Interviewer: The target is a bacterial YafQ family toxin from a type II toxin-antitoxin system.

Target sequence: MPSKKPINSKRTNLPRASDFTKDFLNDWQRLVKTGRYDMVRLKEVMLLLIANNEPLGAEWKDHELKGNWAGFRELHVGGDFLLIYKIQTITKFETVYFTRAGTHSELFE

Starting nanobody: QVQLVETGGGLVQPGGSLRLSCTASGFTSPPLLMRWVRQAPGKGLEWLSGILGLSGSTTYADSVKGRFTISRDNAKNTLYLQMNSLQPDDTAVYFCAALILEIIVPVPRLVVYDYWGQGTQVTVSS

The two are predicted to dock like this:
């Protein structure tokens, strides 16, 4: 489990657990190295998904994907910069699984 | 060494106002998502409001929209909750919480830290 919660002894588990794919990590490293993408805004929306306090606002254009991506969701970090993720629920635990990040061309073409 | 400390709670009459403060210390970098959560006696945790650290974008639970205002002073590492028009059912312990996401290299891991303060009591009573 790559997600850790340093416990302040009295509180657990408001947020989802989180994980990522190897492809997501490769995407992340590429995006950082390129230097043209708002990685702070990507971290912000990842944290909103982890916190899970309310549905994402409309500005993120969050939606389900179809076809080969059935079961995954996509949102817009900004412009053509996308995040693909999946929510898995096992028993009482939800895990947000960060799957891919990049431009539409990089992810779908 | 990482700490969040809430202050500003107390006893207030219905219709009154309070401003809660949460001072953060020991963080290597400012948290990108901070939030206020409360727990009324005998009840579960209720998220109230959140703020994104750099964009400053705010969100509110419907139960407090229009009455509560979250804000942040990055220079002081302090998060605020202005609470107006308080009613008895706002009585609760109020917590400040901060989420941090790190991607650790060269052995890559995604790590999420969720830090909470010890809370401050707000009591709304005649």
């Amino acid at each position: 489990m790559p997600s850790k919660k340093p416990i302040n002894s009295k509180r657990t588990n408001l947020p989802r657990a989180s994980d990522f794919t190897k492809d997501f990590l490769n995407d992340w490293q590429r995006l950082v190295k390129t230097g043209r993408y708002d990685m702070v805004r990507l971290k912000e929306v990842m944290l909103l998904l982890i916190a899970n306090n309310e549905p994402l606002g409309a500005e993120w254009k969050d939606h389900e994907l179809k076809g080969n991506w059935a079961g995954f969701r996509e949102l817009h970090v900004g412009g053509d910069f996308l995040l693909i993720y999946k929510i898995q629920t096992i028993t009482k635990f939800e895990t947000v699984y960060f799957t891919r990040a990049g431009t539409h061309s990089e992810l779908f073409e | 060494q990482v700490q969040l400390v809430e202050t500003g709670g107390g006893l207030v009459q219905p219709g009154g106002s309070l401003r809660l403060s949460c001072t953060a210390s020991g963080f290597t970098s400012p948290p990108l998502l901070m939030r206020w959560v409360r727990q009324a006696p005998g009840k579960g945790l209720e998220w109230l409001s959140g703020i994104l650290g750099l964009s400053g974008s705010t969100t509110y639970a419907d139960s407090v929209k229009g009455r509560f205002t979250i804000s942040r002073d990055n220079a002081k590492n302090t998060l605020y909750l202005q609470m107006n028009s308080l009613q008895p059912d706002d009585t609760a312990v109020y917590f400040c919480a901060a989420l941090i996401l790190e991607i650790i290299v060269p052995v890559p891991r995604l790590v999420v830290y969720d830090y909470w303060g010890q809370g401050t009591q707000v009591t709304v009573s005649s």

Designer: All structures and binding effects here are computed, and would need experiments to confirm them.

Interviewer: The first trial is Leu99→Arg in the binder's CDR3, where leucine rests against target Ala51. Is the variant predicted to bind more strongly or more weakly?

Designer: Far more weakly, so the starting design remains our reference, the best so far. No reliable binding pose emerges, probably because a long, charged side chain suits this nonpolar spot poorly.

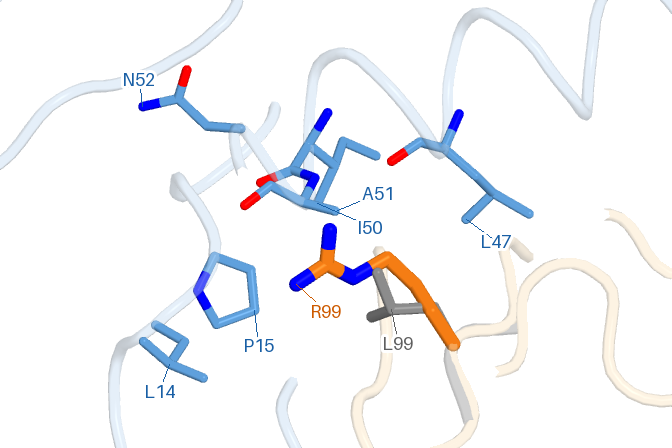
Leu99→Arg overlaid on the reference pose near target Leu47, Ile50 and Ala51, with the old side chain gray, the new one orange and target residues blue. The close-ups each come from a single predicted structure, whose polar contacts are dashed; only those that persist from model to model count as bonds in the text.

Interviewer: In CDR2, Leu54 touches target Val40 and makes a backbone hydrogen bond to Glu44. Is Leu54→Ser expected to harm binding?

Designer: No, it is predicted to help, and becomes the reference. Serine gives up Val40 but keeps the backbone bond. A small polar group may sit more comfortably beside the charged glutamate.

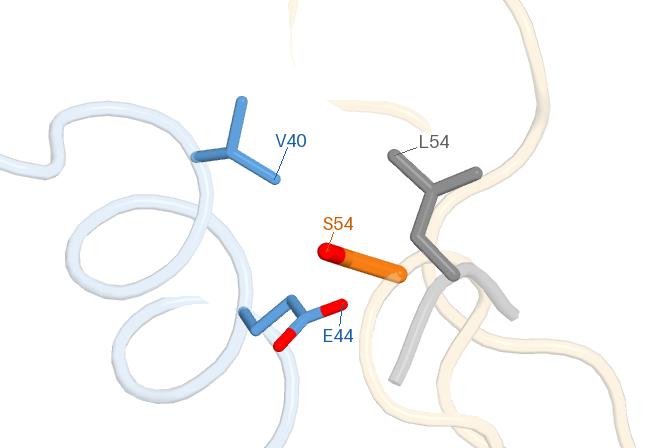
Leu54→Ser beside target Val40 and Glu44.

Interviewer: Next is Leu32→Tyr + Leu99→Glu + Asp114→Asn. On the target, CDR1's Leu32 meets Val40, Lys43, Glu44 and Leu47; Leu99 meets Leu47 and Ala51; and Asp114 grazes Pro15. How would you classify the predicted effect?

Designer: Strongly affinity-reducing, with no dependable pose. Placing a charge against target Leu47 and Ala51 is a plausible cause, though the three mutations aren't separated.

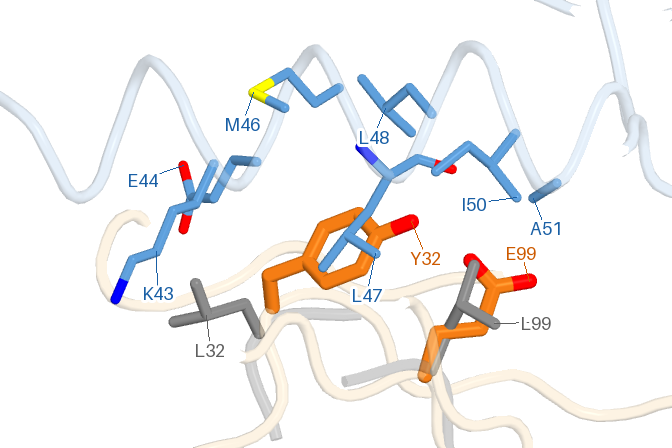
Leu32→Tyr + Leu99→Glu overlaid on the reference pose near target Lys43, Leu47 and Ala51.

Interviewer: Take Ile100→Leu + Ile103→Thr + Leu110→Thr + Val112→Leu, all in CDR3. Ile100 brushes target Leu47, Ile103 contacts Trp28, Val112 contacts Ile50, and Leu110 lies against Phe20, Phe24, Leu25 and Trp28. Which way does predicted binding move?

Designer: Sharply downward, and the binder can't be placed with confidence. The threonines probably cover the target's aromatic patch less well than larger, nonpolar side chains.

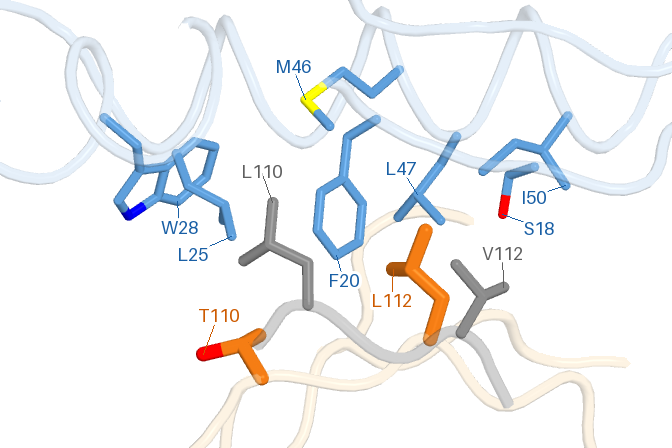
Leu110→Thr + Val112→Leu overlaid on the reference pose near target Phe20, Trp28 and Ile50.

Interviewer: With Ile100→Ser + Val105→Pro + Pro106→Gly, the isoleucine only skims target Leu47, and the other two have no lasting contact. Is predicted binding lost?

Designer: No, it's gained, and this becomes the reference. The pose shifts: Ser100 still skims Leu47, Pro105 grazes target Leu25 and Gln29, and binder Pro108 gains target Phe20. Moving a proline and adding a flexible glycine may let the loop settle better.

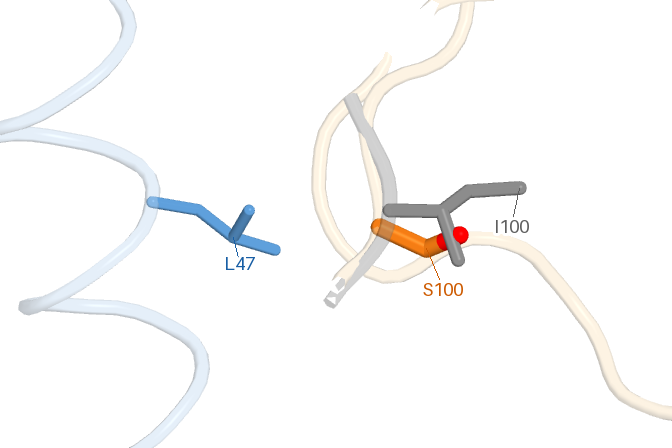
Ile100→Ser beside target Leu47.

Interviewer: Now Leu32→Ser + Leu33→Asp + Leu52→Lys + Val112→Tyr. Together the leucines cover target Lys43, Glu44, Leu47 and Leu48, while the valine meets Ile50. Is the modelled binder stronger or weaker?

Designer: Much weaker, without a trustworthy pose. Polar replacements likely strip the nonpolar cover from the target's helix, and tyrosine may crowd its Ile50.

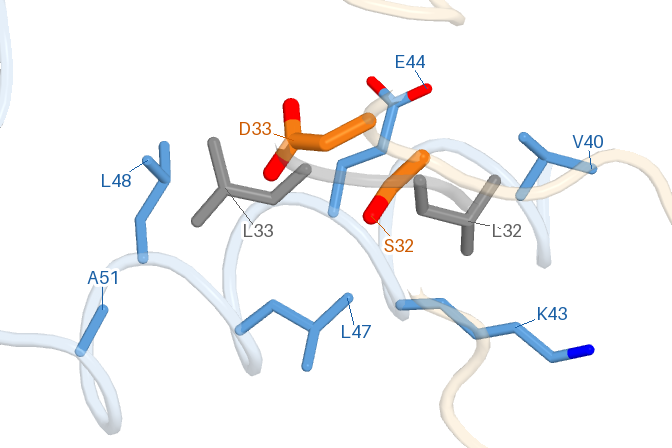
Leu32→Ser + Leu33→Asp near target Lys43, Glu44, Leu47 and Leu48.

Interviewer: Consider Leu99→Ile + Leu101→Tyr + Ile103→Trp + Pro108→Gln. The old residues' target partners are, in order, Leu47 and Ala51; Lys43, Met46 and Leu47; Trp28; and Phe20 and Leu25. Is this deleterious?

Designer: Yes, severely so in the prediction, which finds no convincing pose. Most of the replacements are still hydrophobic, which suggests that size and shape matter too, although no single mutation can be blamed.

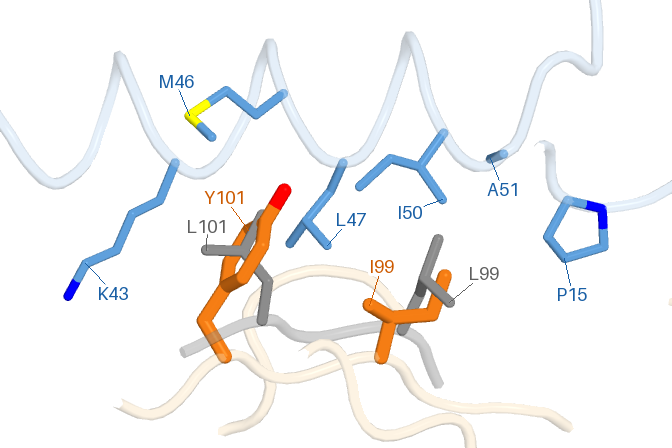
Leu101→Tyr + Leu99→Ile near target Met46, Leu47 and Ala51.

Interviewer: Leu32→Asn alone replaces a leucine lying against target Lys43, Glu44 and Leu47. Is it predicted to be affinity-enhancing, affinity-reducing or neutral?

Designer: Affinity-reducing. Asparagine keeps only Leu47, and the pose shifts. Binder Pro108 leaves target Phe20 and Leu25, while binder Leu110 trades Phe98 for Phe24, Leu25 and Trp28. The cost may lie in this wider rearrangement as much as in the asparagine itself.

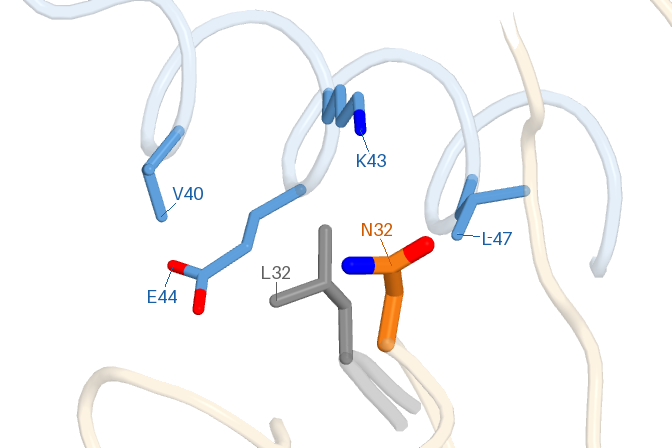
Leu32→Asn near target Val40, Lys43, Glu44 and Leu47.

Interviewer: What about Ser54→Trp + Leu101→Ile + Leu110→Phe? Ser54 hydrogen-bonds to target Glu44 through backbone and side chain, Leu101 contacts Lys43, Met46 and Leu47, and Leu110 contacts Phe20 and Phe98. In what direction does computed binding go?

Designer: Steeply downward, in a different pose. Trp54 keeps the backbone bond and leans on target Glu44 and Leu47, Ile101 retains only Leu47, and Phe110 moves to Leu47 and Ile50. The larger rings may not fit the earlier arrangement.

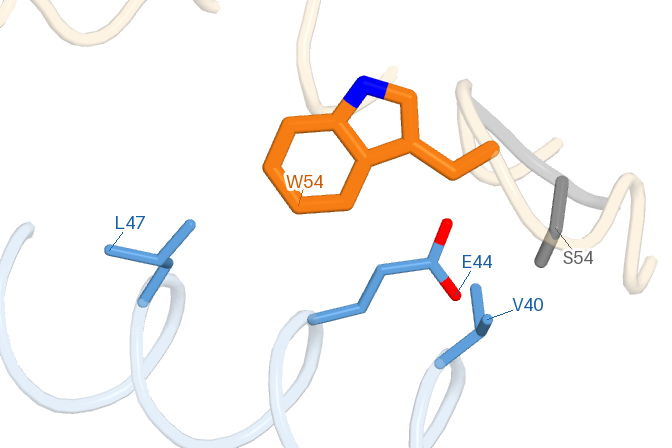
Ser54→Trp near target Val40, Glu44 and Leu47.

Interviewer: Ser100→Ile restores the starting residue where serine lightly touches target Leu47. Is binding lost?

Designer: Yes, predicted binding declines. Isoleucine touches Leu47 just as lightly, so local contacts don't explain it. The effect may be indirect: the pose shifts, binder Pro108 loses target Phe20 and Leu25, and binder Leu110 exchanges Phe98 for Phe24 and Trp28.

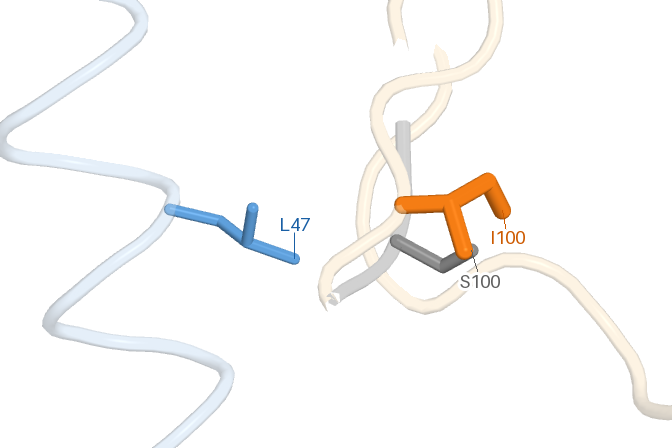
Ser100→Ile beside target Leu47.

Interviewer: Leu52→Tyr changes a CDR2 residue that sits against target Glu44 and Leu48. Stronger or weaker than the reference?

Designer: Weaker, by prediction. Tyrosine holds on to Leu48 but loses Glu44. Its rigid ring may follow the helix surface less closely than leucine does.

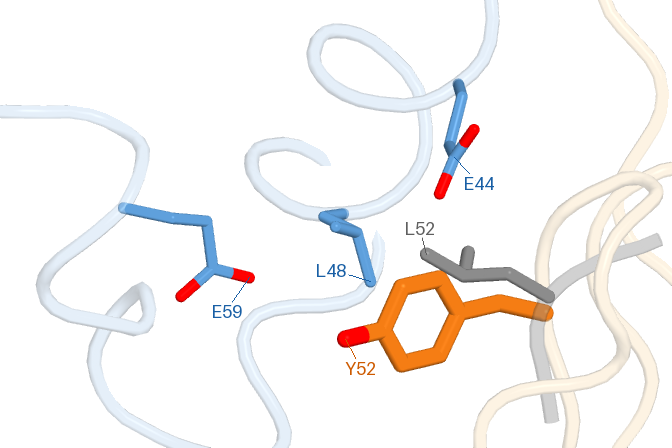
Leu52→Tyr near target Glu44, Leu48 and Glu59.

Interviewer: The neighbouring binder residue, Gly53, just grazes target Glu44. Is Gly53→Leu deleterious to binding?

Designer: No, it is predicted to be about neutral, and the reference stays. The pose shifts, but leucine also only grazes Glu44, so the extra side chain apparently finds little to grip.

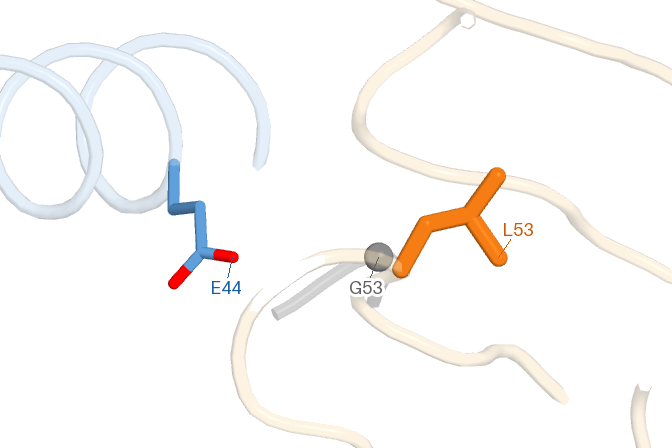
Gly53→Leu beside target Glu44.

Interviewer: Pro108→Leu replaces the CDR3 proline resting on target Phe20 and Leu25. How does the prediction classify it?

Designer: As affinity-reducing. Leucine keeps only Leu25, and in the shifted pose binder Leu110 leaves target Phe98 for Phe24, Leu25 and Trp28. Proline restricts the backbone, which may help present this stretch of loop to the aromatic patch.

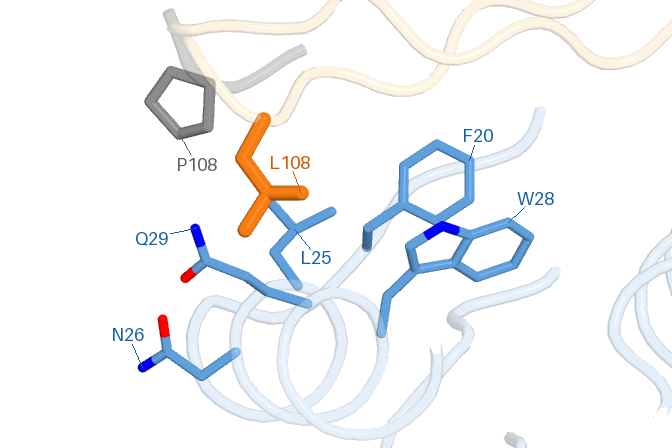
Pro108→Leu near target Phe20, Leu25 and Trp28.

Interviewer: Next, Leu32→Asn + Leu52→Gly + Gly106→Pro. Leu32 contacts target Lys43, Glu44 and Leu47, Leu52 contacts Glu44 and Leu48, and Gly106 has no stable partner. Which way is binding expected to move?

Designer: Downward. Asn32 keeps target Lys43 and Leu47, but Gly52 loses Leu48 and hardly reaches Glu44. As the pose shifts, binder Ser55 hydrogen-bonds to Glu44, Val112 gains Leu47 and Pro108 loses Phe20. The new contacts seemingly don't repay the lost packing.

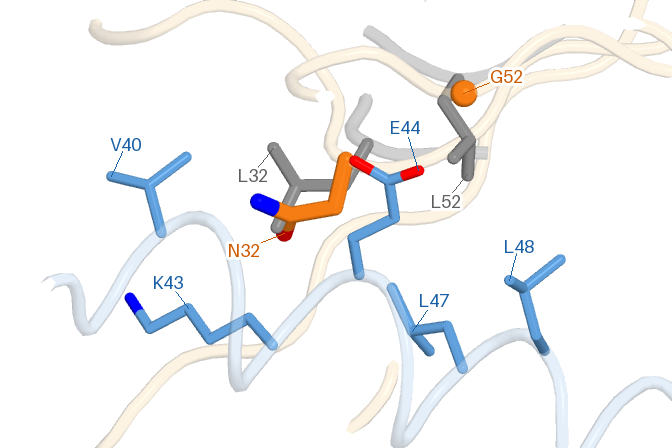
Leu32→Asn + Leu52→Gly near target Lys43, Glu44, Leu47 and Leu48.

Interviewer: In Leu33→Trp + Gly53→His + Leu101→Val, Leu33 starts on target Leu47 and Leu48, Gly53 brushes Glu44, and Leu101 meets Lys43, Met46 and Leu47. Is any binding lost?

Designer: Yes, modelled binding falls. Trp33 keeps both leucines and adds a hydrogen bond to target Asn53, and binder Glu102 forms a salt bridge with Lys43. However, Val101 misses Met46, and the shifted pose takes Pro108 off Phe20 and Leu25. Those nonpolar losses may outweigh the polar gains.

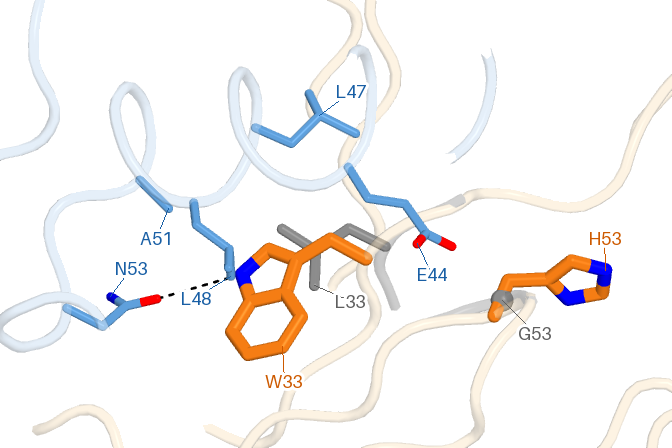
Leu33→Trp + Gly53→His near target Glu44, Leu47, Leu48 and Asn53.

Interviewer: Now Ser29→Ile + Glu102→Arg + Gly106→Pro + Pro108→Ser. Of these, only Pro108 has steady target partners, Phe20 and Leu25. Is the variant a stronger or weaker binder?

Designer: It is computed to be weaker. Ser108 scarcely reaches either partner, the pose shifts, and binder Leu110 loses target Phe98. That fits the earlier cost of replacing Pro108, though the other mutations may contribute.

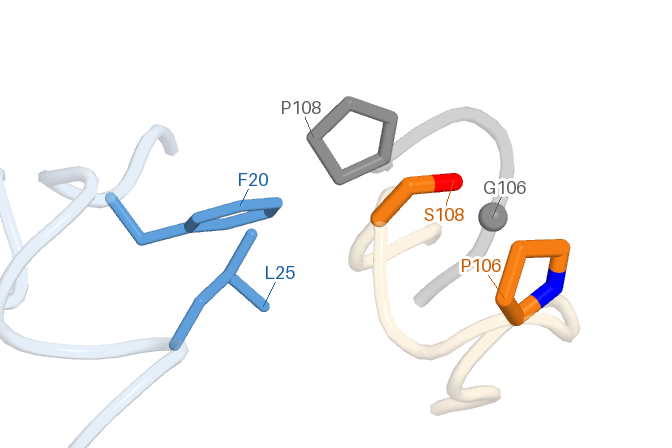
Pro108→Ser + Gly106→Pro with target Phe20 and Leu25.

Interviewer: Take Leu32→Asn + Ser100→Ile + Pro105→Val + Arg109→Lys. Leu32 lies against target Lys43, Glu44 and Leu47. The others touch the target lightly: Ser100 at Leu47, Pro105 at Leu25 and Gln29, and Arg109 at Phe20. Is the combination deleterious?

Designer: No, it is predicted to be advantageous, and becomes the reference. Asn32 holds target Lys43 and Leu47, and Val105 settles on Gln29. In the shifted pose, binder Leu101 swaps packing against Lys43 for a backbone hydrogen bond, Ile103 gains Phe20, Val112 moves from Ile50 to Leu47, and Leu99 releases Ala51. Leu32→Asn and Ser100→Ile each hurt alone, so their effects appear to depend on the accompanying mutations, perhaps through the shape of CDR3.

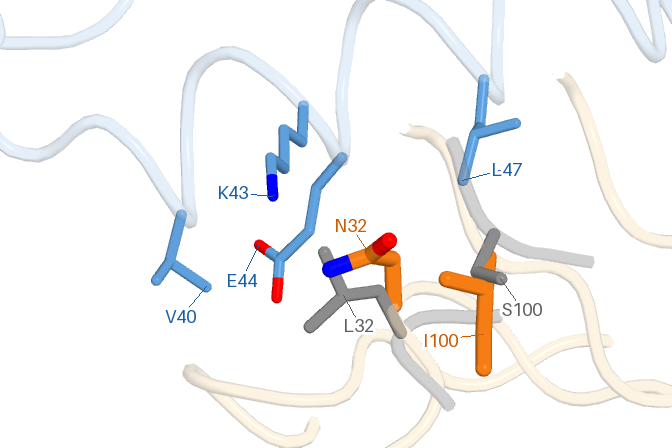
Leu32→Asn + Ser100→Ile near target Lys43, Glu44 and Leu47.

Interviewer: In Ser55→Asp + Leu101→Lys + Leu110→His + Tyr115→Leu, Ser55 skims target Glu44, Leu101 bonds to Lys43 and covers Met46 and Leu47, Leu110 meets Phe20 and Phe98, and Tyr115 meets Ser3. How would you classify this one?

Designer: As greatly reducing predicted affinity, with no credible pose. Lysine and histidine probably suit those nonpolar surfaces poorly, and aspartate may repel target Glu44.

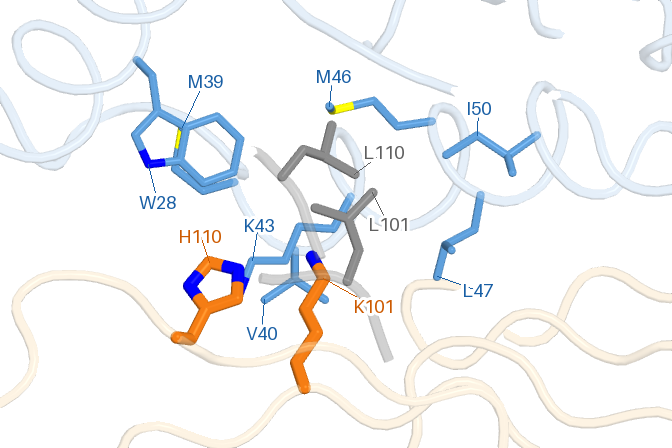
Leu110→His + Leu101→Lys overlaid on the reference pose near target Trp28, Lys43, Met46 and Leu47.

Interviewer: Which design comes out best overall?

Designer: The current reference, which is predicted to bind far better than the start, in a confident pose. Its net mutations are Leu32→Asn + Leu54→Ser + Pro106→Gly + Arg109→Lys.

Final sequence: QVQLVETGGGLVQPGGSLRLSCTASGFTSPPNLMRWVRQAPGKGLEWLSGILGSSGSTTYADSVKGRFTISRDNAKNTLYLQMNSLQPDDTAVYFCAALILEIIVGVPKLVVYDYWGQGTQVTVSS

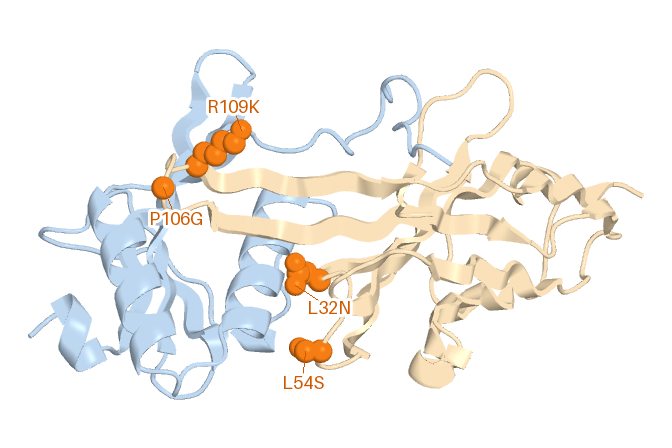
The whole final complex, with the target pale blue, the binder pale orange and side chains that differ from the start as orange spheres.

Interviewer: What does this target want from a binder?

Designer: The predictions favor medium-sized nonpolar side chains over two surfaces. Binder Leu33, Leu52, Leu99, Leu101 and Val112 cover the target helix around Met46, Leu47 and Leu48. Binder Ile103, Pro108 and Leu110 cover the patch formed by target Phe20, Leu25, Trp28 and Phe98. Single mutations support Leu52, Leu99 and Pro108, while the evidence for the rest comes from combinations.

At the charged edge, the favored design is polar, with a small Ser54 hydrogen-bonding to target Glu44 and Glu102 pairing with target Lys43. Preferences at binder positions 32 and 100 depend on the surrounding sequence, so they are best judged in combination. The predictions argue against putting charges on the nonpolar surfaces, replacing fitted leucines with bulky rings, or giving up packing in exchange for extra hydrogen bonds.